Client: The target is a Streptomyces peptidoglycan binding-like domain-containing protein.

Target sequence: MTSPASKAPEADRTADEGAETLDETPRPEPAPVLSKGMSGAEVLEMQRRLNQIGRSLKVEEDGQYNGNEVRAISRYQNMFGVEGDPQGVYGPATRSSLESRTQV

Starting binder: NAEELREEILEVLVELRFIRAEFSRAKREFEERYRNATSKDERRSLEKHYKKRTRNLDTELRFAERELKRLVRKYYKAVKKEKKKKKKKKD

The predicted pose of the binder on its target:
């Protein structure tokens, strides 16, 4: 029986996904980057967190990442000085910033 | 109606709290980095970044304060209208 392949946490090694090691510790999946056109529970959580910050960042909590979310995330990034993610993209830096200020 | 406006006002007050906290954070981070900077170029870069940061925050603050004034005016009008409506129902 072959063990699942290890997940490469660094750089551009996305082609080899999955935990390889048998050190009995599953490797955490990296949090997804969210952007226009995506949908689901991670988008819904992002929307709920945005709605805790303020009226100017309000979005419909429908689990859909569309132009409204692009605008809101872009505005969030400007308001809180988030660097390291493309404008309007909910990447690791934006997620870390938003999660530090909100509760789910 | 007045209840809806009250909720909108509370949302703006929450936003104002975040903006004011962000002003304080930006100031603390700037002062720490400026104190620790080792060159004139580094200090100039920090000053530029801080000025841009605070200009953006000031824009957000002014917008939120204007929105608050607008909502408060509407709220008092709604309260007055609802008080008048309740008085008519007593008759």
């Amino acid at each position: 029986m072959t063990s699942p392949a290890s997940k490469a946490p660094e750089a551009d090694r996305t082609a080899d996904e999955g935990a390889e090691t048998l050190d009995e510790t599953p490797r955490p999946e990296p949090a997804p980057v969210l952007s226009k056109g995506m949908s689901g529970a991670e988008v819904l959580e992002m929307q709920r967190r945005l709605n805790q910050i303020g009226r100017s960042l309000k979005v419909e909590e429908d689990g859909q990442y569309n132009g409204n979310e692009v605008r809101a995330i872009s505005r969030y990034q400007n308001m809180f000085g988030v660097e390291g993610d493309p404008q309007g993209v909910y990447g690791p830096a934006t997620r870390s910033s938003l999660e530090s200020r909100t509760q789910v | 109606n007045a209840e809806e406006l009250r909720e909108e006002i509370l949302e703006v007050l929450v936003e104002l709290r975040f903006i004011r906290a962000e002003f304080s954070r930006a100031k603390r981070e700037f002062e720490e980095r400026y104190r620790n900077a080792t060159s004139k170029d580094e200090r100039r870069s920090l000053e530029k970044h801080y000025k841009k940061r605070t200009r953006n925050l000031d824009t957000e603050l002014r917008f939120a304060e204007r929105e608050l004034k607008r909502l408060v005016r509407k709220y008092y009008k709604a309260v007055k209208k609802e008080k008048k409506k309740k008085k008519k129902k007593k008759d």

Consultant: Every structure and binding outcome here is computed, not measured.

Client: How would you categorise the binder swaps E15G and F18H?

Consultant: Strongly affinity-reducing, by prediction. In the starting template, the binder's Glu15 hydrogen-bonds to target Arg55 and Ser56, while its Phe18 rests against target Ile53, Phe80 and Arg101. Losing both side chains from the first helix leaves no reliable bound arrangement.

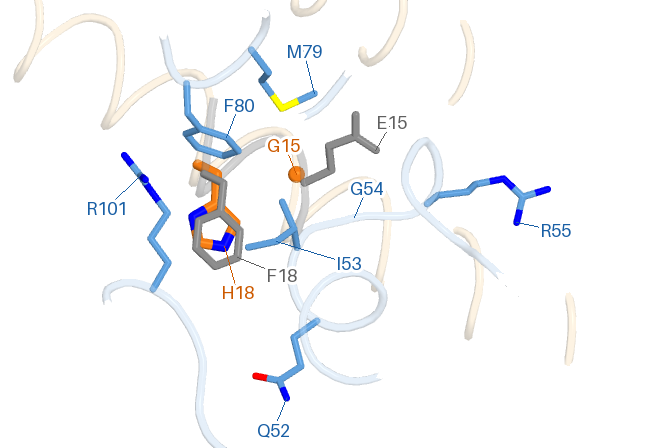
E15G and F18H overlaid on the earlier pose, with old side chains gray, new ones orange and target residues, including Arg55 and Phe80, blue. Here and below, any dashes link polar atoms that lie close in one sampled model; a bond that most other predictions lack is treated as absent in the text.

Client: What is the net effect of E4K with E8Y?

Consultant: A predicted gain in binding, making this the template. Binder position 4 has no lasting target contact. Tyr8 lies against target Arg55 as glutamate does, without the salt bridge. Elsewhere, binder Asn56 and Glu60 gain contacts with target Asn78, while Glu11 loses its salt bridge to target Lys58. Neither swap can be credited alone.

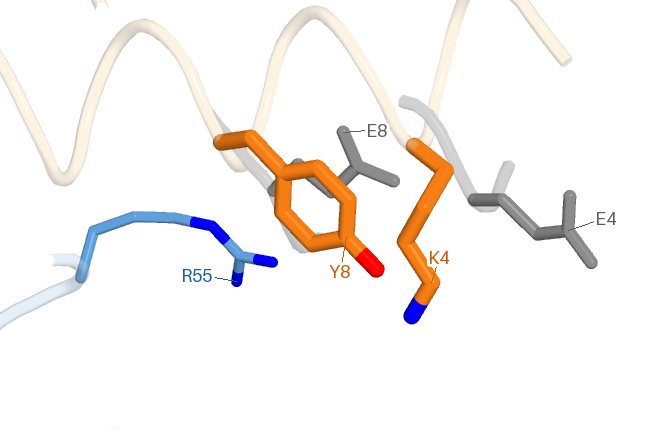
E8Y and E4K, shown with target Arg55.

Client: Is the binder improved by E11W and F18G?

Consultant: It appears not; predicted binding worsens sharply, with no dependable pose. The template's Glu11 touches target Arg55, and its Phe18 covers target Met79 and Phe80. Glycine probably leaves that hydrophobic patch bare, and tryptophan may fit poorly.

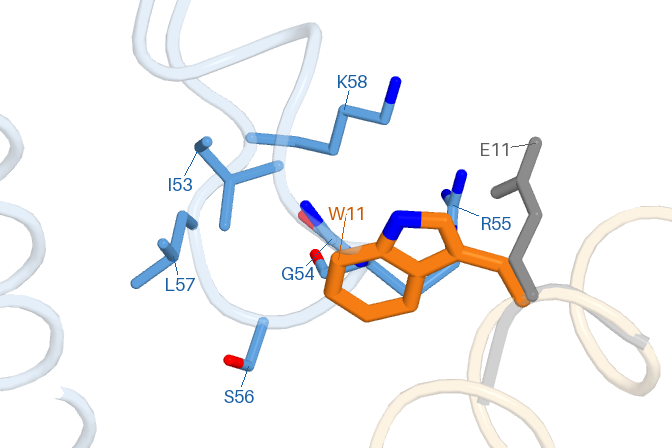
E11W overlaid on the earlier pose, near target Arg55 and Lys58.

Client: Do F18I and E60Q weaken or strengthen the association?

Consultant: They weaken it greatly in the prediction, leaving the placement uncertain. Glu60, on the binder's second helix, forms a salt bridge with target Arg75 and a hydrogen bond with Asn78. Glutamine removes the charge, while branched isoleucine may not reproduce phenylalanine's packing.

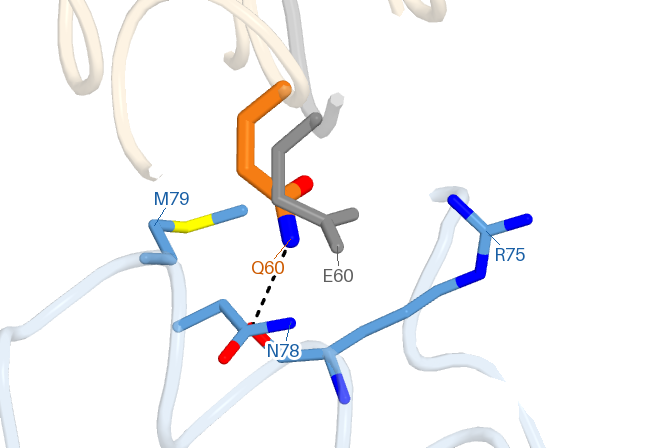
E60Q with target Arg75, Asn78 and Met79.

Client: Is R53K with F63M predicted to improve on the template?

Consultant: No, a large step backward, with no convincing complex. Binder Arg53 hydrogen-bonds to the target backbone at Asn78 and Met79, and binder Phe63 leans on target Arg75. Lysine keeps the charge but lacks arginine's spread of donors, and methionine lacks the flat ring. Either could matter.

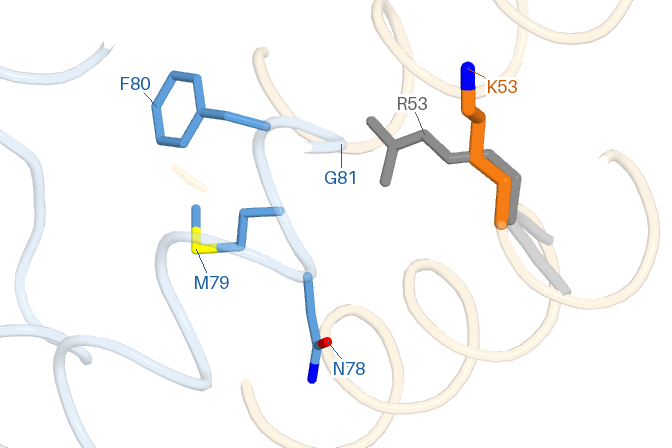
R53K overlaid on the earlier pose, near target Asn78 and Met79.

Client: Which category fits E11I with E22R?

Consultant: Markedly affinity-reducing, as modelled. The template's Glu11 meets target Arg55, and its Glu22 only grazes target Met79. Removing two acids and adding a base may suit this arginine-bearing surface badly, though no trustworthy pose confirms that.

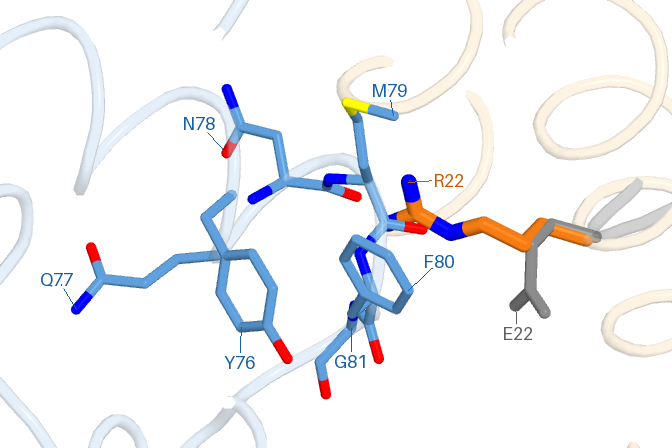
E22R overlaid on the earlier pose, near target Met79 and Phe80.

Client: What net effect do E11D and N56Q have?

Consultant: Essentially none on predicted binding, so the template stays. The binder's shorter Asp11 only brushes target Arg55, while Gln56 preserves the contact with target Asn78. Both positions seem to tolerate conservative swaps.

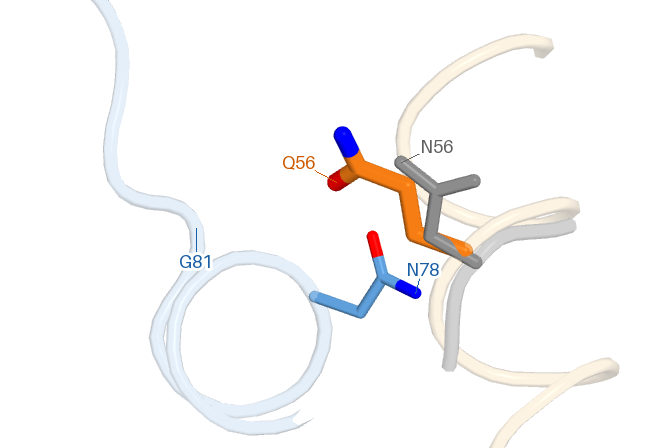
N56Q with target Asn78 and Gly81.

Client: Does N56L with E60G improve the binder?

Consultant: Apparently not; computed binding falls steeply. Both original side chains meet target Asn78, and binder Glu60 also reaches target Arg75 and Met79. Neither replacement offers side-chain hydrogen bonds, which may be why the design finds no settled position.

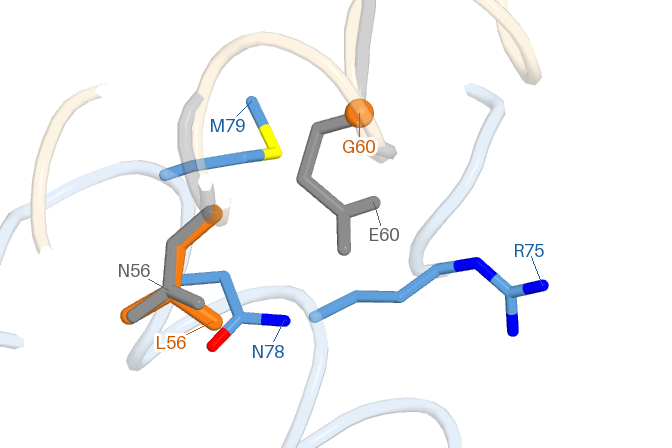
E60G and N56L overlaid on the earlier pose, near target Arg75 and Asn78.

Client: Do R53L and F63Y strengthen or weaken the association?

Consultant: They are predicted to weaken it severely, and the docking is unreliable. Leucine cannot make binder Arg53's hydrogen bonds to the target backbone. That is a plausible cause, although tyrosine also adds a hydroxyl to the ring that meets target Arg75.

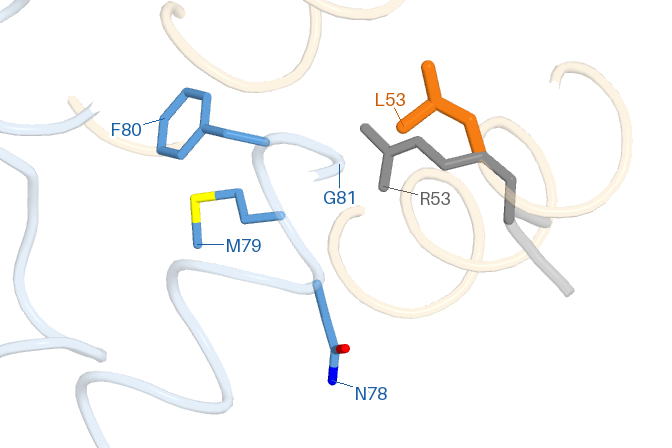
R53L with target Asn78, Met79 and Gly81.

Client: Would E15D with R53D be an improvement?

Consultant: No, a major predicted setback, without a credible pose. The first swap shortens the acid that bonds to target Ser56. The second replaces a hydrogen-bond donor with an acid, presumably a poor partner for the target's backbone oxygens at Asn78 and Met79.

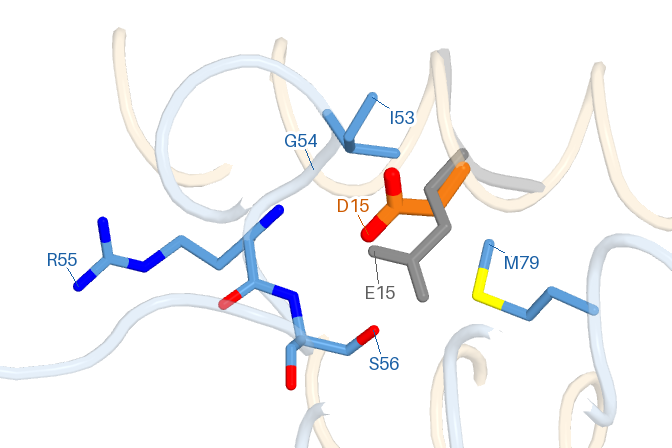
E15D overlaid on the earlier pose, near target Arg55 and Ser56.

Client: How do you classify V12E with E22L?

Consultant: Strongly affinity-reducing in the prediction. Binder Glu12 keeps valine's contact with target Arg55 and adds a salt bridge, while Leu22 sits more fully against target Met79 than glutamate does. These contacts look favorable and do not explain the loss.

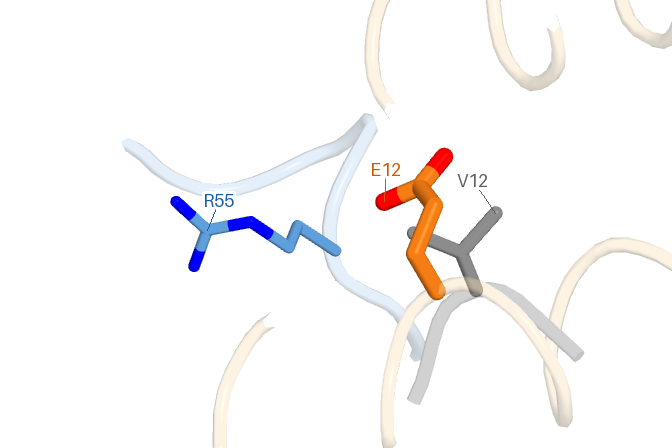
V12E with target Arg55.

Client: What is the net result of N56G and E60M?

Consultant: A heavy loss in expected binding, with no clear placement. Glycine removes the side chain touching target Asn78, and methionine cannot reproduce glutamate's polar links to target Arg75 and Asn78. Length alone is probably insufficient there.

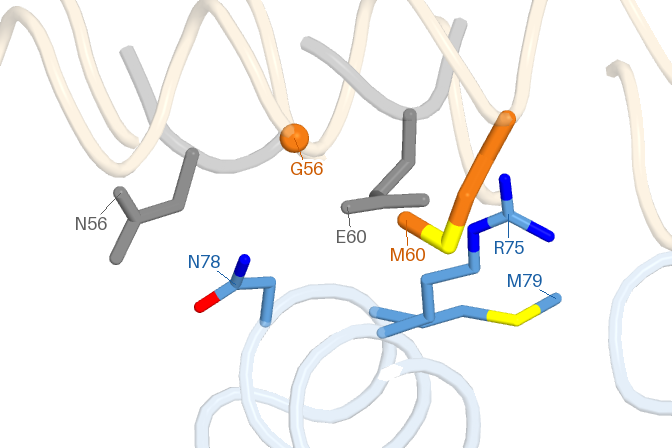
E60M and N56G with target Arg75, Asn78 and Met79.

Client: Is the binder improved by E15D with K83A?

Consultant: It appears so; predicted binding improves, and this becomes the template. Binder Asp15 keeps the hydrogen bonds to target Ser56 and adds one to the Arg55 backbone. Binder Phe18 shifts from target Met79 to Ile53, and position 83 has no stable contact either way. This suggests R53D is the trouble in the earlier pairing, though K83A may contribute here.

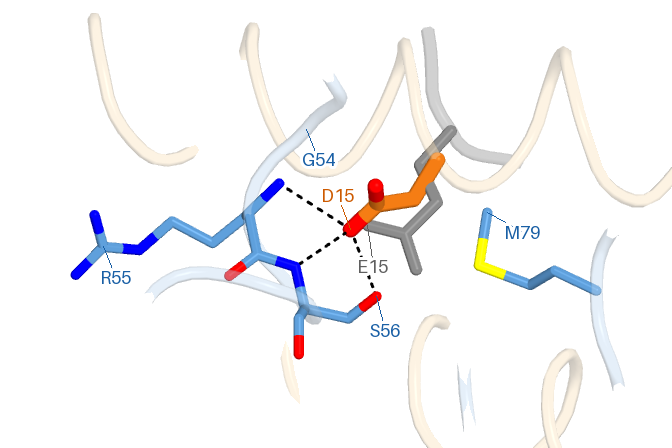
E15D with target Gly54, Arg55 and Ser56.

Client: Do E11A and E60D weaken or strengthen binding?

Consultant: They weaken modelled binding greatly, leaving no reliable complex. This template's Glu11 forms salt bridges with target Arg55 and Lys58, which alanine cannot do. Binder Asp60 retains the charge but may fall short of target Arg75 and Asn78.

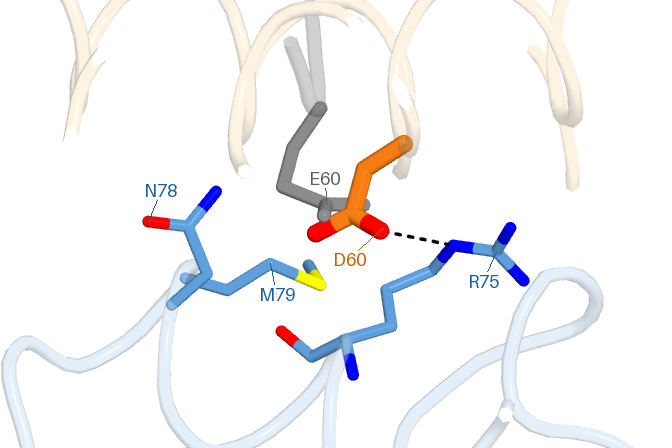
E60D with target Arg75, Asn78 and Met79.

Client: Is K4R with F18M predicted to beat the template?

Consultant: Yes, an improvement, and both swaps carry forward. Binder Met18 touches target Ile53 and Phe80 just as phenylalanine does, and position 4 still makes no persistent contact. Binder Arg53 gains packing against target Phe80, but Glu60 loses its salt bridge to target Arg75. The contacts offer no clear reason for the gain.

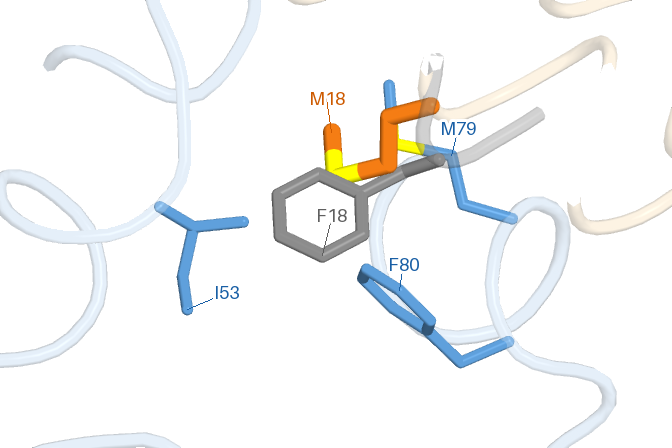
F18M with target Ile53, Met79 and Phe80.

Client: How would you categorise E22D with R53L?

Consultant: Sharply affinity-reducing, by prediction, with the pose in doubt. The binder acid touching target Phe80 is shortened, and leucine again cannot supply arginine's backbone hydrogen bonds. The repeated losses implicate binder Arg53, although it is never swapped alone.

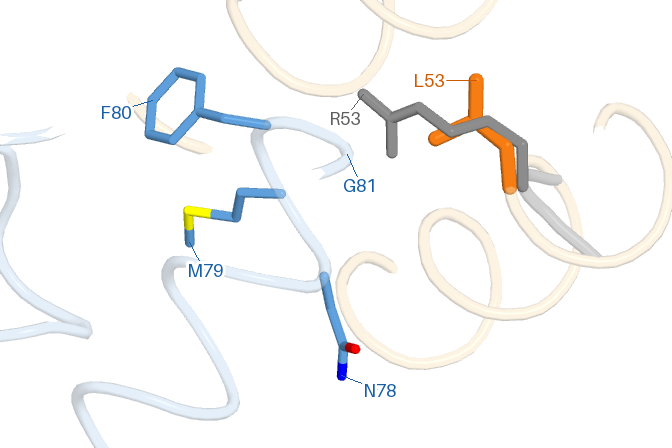
R53L overlaid on the earlier pose, near target Asn78, Met79 and Phe80.

Client: What is the net effect of A21S and E22F?

Consultant: A gain in computed binding, giving a new template. Binder Phe22 spans target Met79 and Phe80, where glutamate meets only Phe80, although binder Met18 loses touch with target Ile53. An aromatic ring plausibly suits this greasy patch better than an acid. Position 21 has no consistent contact, but its contribution cannot be excluded.

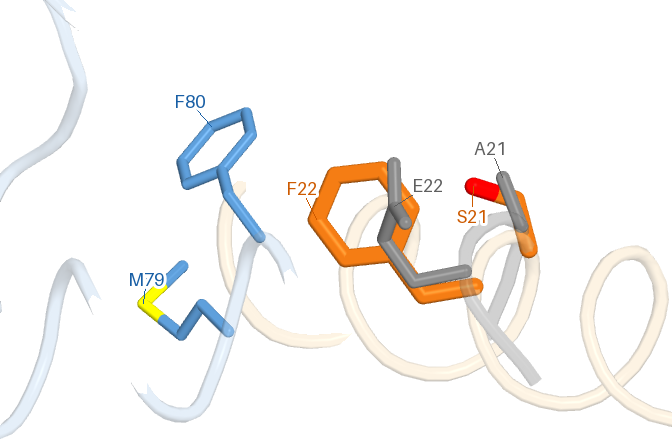
E22F and A21S with target Met79 and Phe80.

Client: Do E60Q and F63Y improve the binder?

Consultant: It appears not; predicted binding is much worse, with no secure placement. The template's Glu60 hydrogen-bonds to target Asn78, and its Phe63 lies against target Ser56 and Arg75. The lost charge or the added hydroxyl could be responsible; both also occur in earlier losing designs.

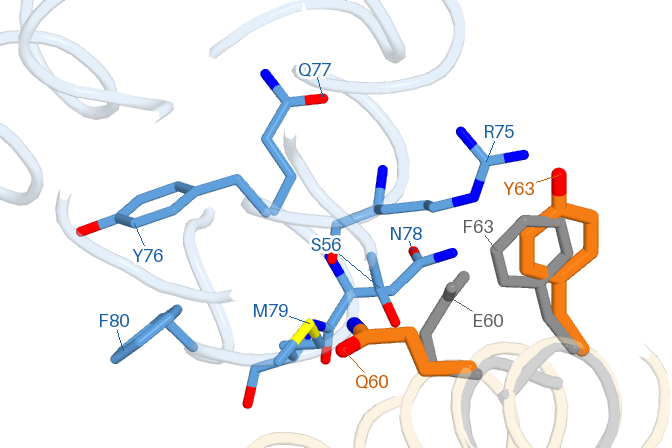
E60Q and F63Y overlaid on the earlier pose, near target Ser56, Arg75 and Asn78.

Client: Does V12T with R33L weaken or strengthen the association?

Consultant: Neither appreciably, as modelled, so the template stays. Binder Thr12 only skims target Arg55, where valine packs against it, and position 33 has no regular contact before or after.

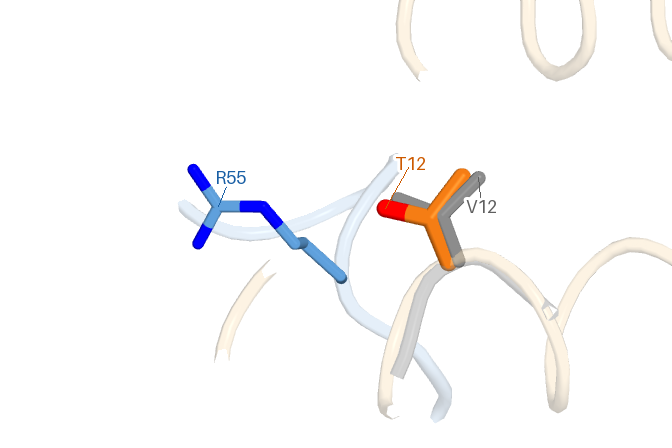
V12T near target Arg55, with the old binder overlaid on the new pose.

Client: Which design is best overall?

Consultant: The one carrying E4R, E8Y, E15D, F18M, A21S, E22F and K83A relative to the start. It is predicted to bind far better, with a confidently modelled interface.

Its sequence: NAERLREYILEVLVDLRMIRSFFSRAKREFEERYRNATSKDERRSLEKHYKKRTRNLDTELRFAERELKRLVRKYYKAVKKEAKKKKKKKD

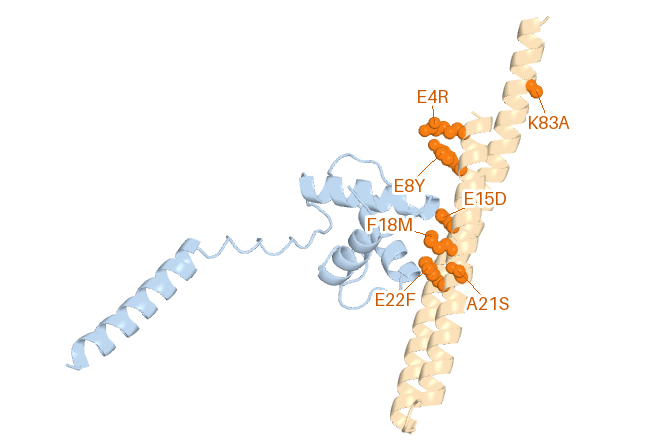
The whole final complex, with the target pale blue, the binder pale orange and side chains that differ from the start as orange spheres.

Client: What does this target want from a binder?

Consultant: On the binder's first helix, the predictions favor Tyr8, an acid at 11 and a small uncharged residue at 12, all around target Arg55. They favor Asp15 for hydrogen bonds to target Arg55 and Ser56, and hydrophobic Met18, Ile19 and Phe22 over target Met79 and Phe80.

On the second helix, they favor Arg53 bonding to the target backbone, an amide at 56 beside target Asn78, Glu60 reaching target Arg75 and Asn78, and Phe63 against target Arg75.

Avoid replacing binder Arg53, Glu60 or Phe63, since every design that does so has much worse predicted binding, even with conservative swaps. Glycine at 15 or 18 also looks risky, and an extra salt bridge guarantees nothing. Because all swaps come in pairs, these preferences for individual positions remain inferences.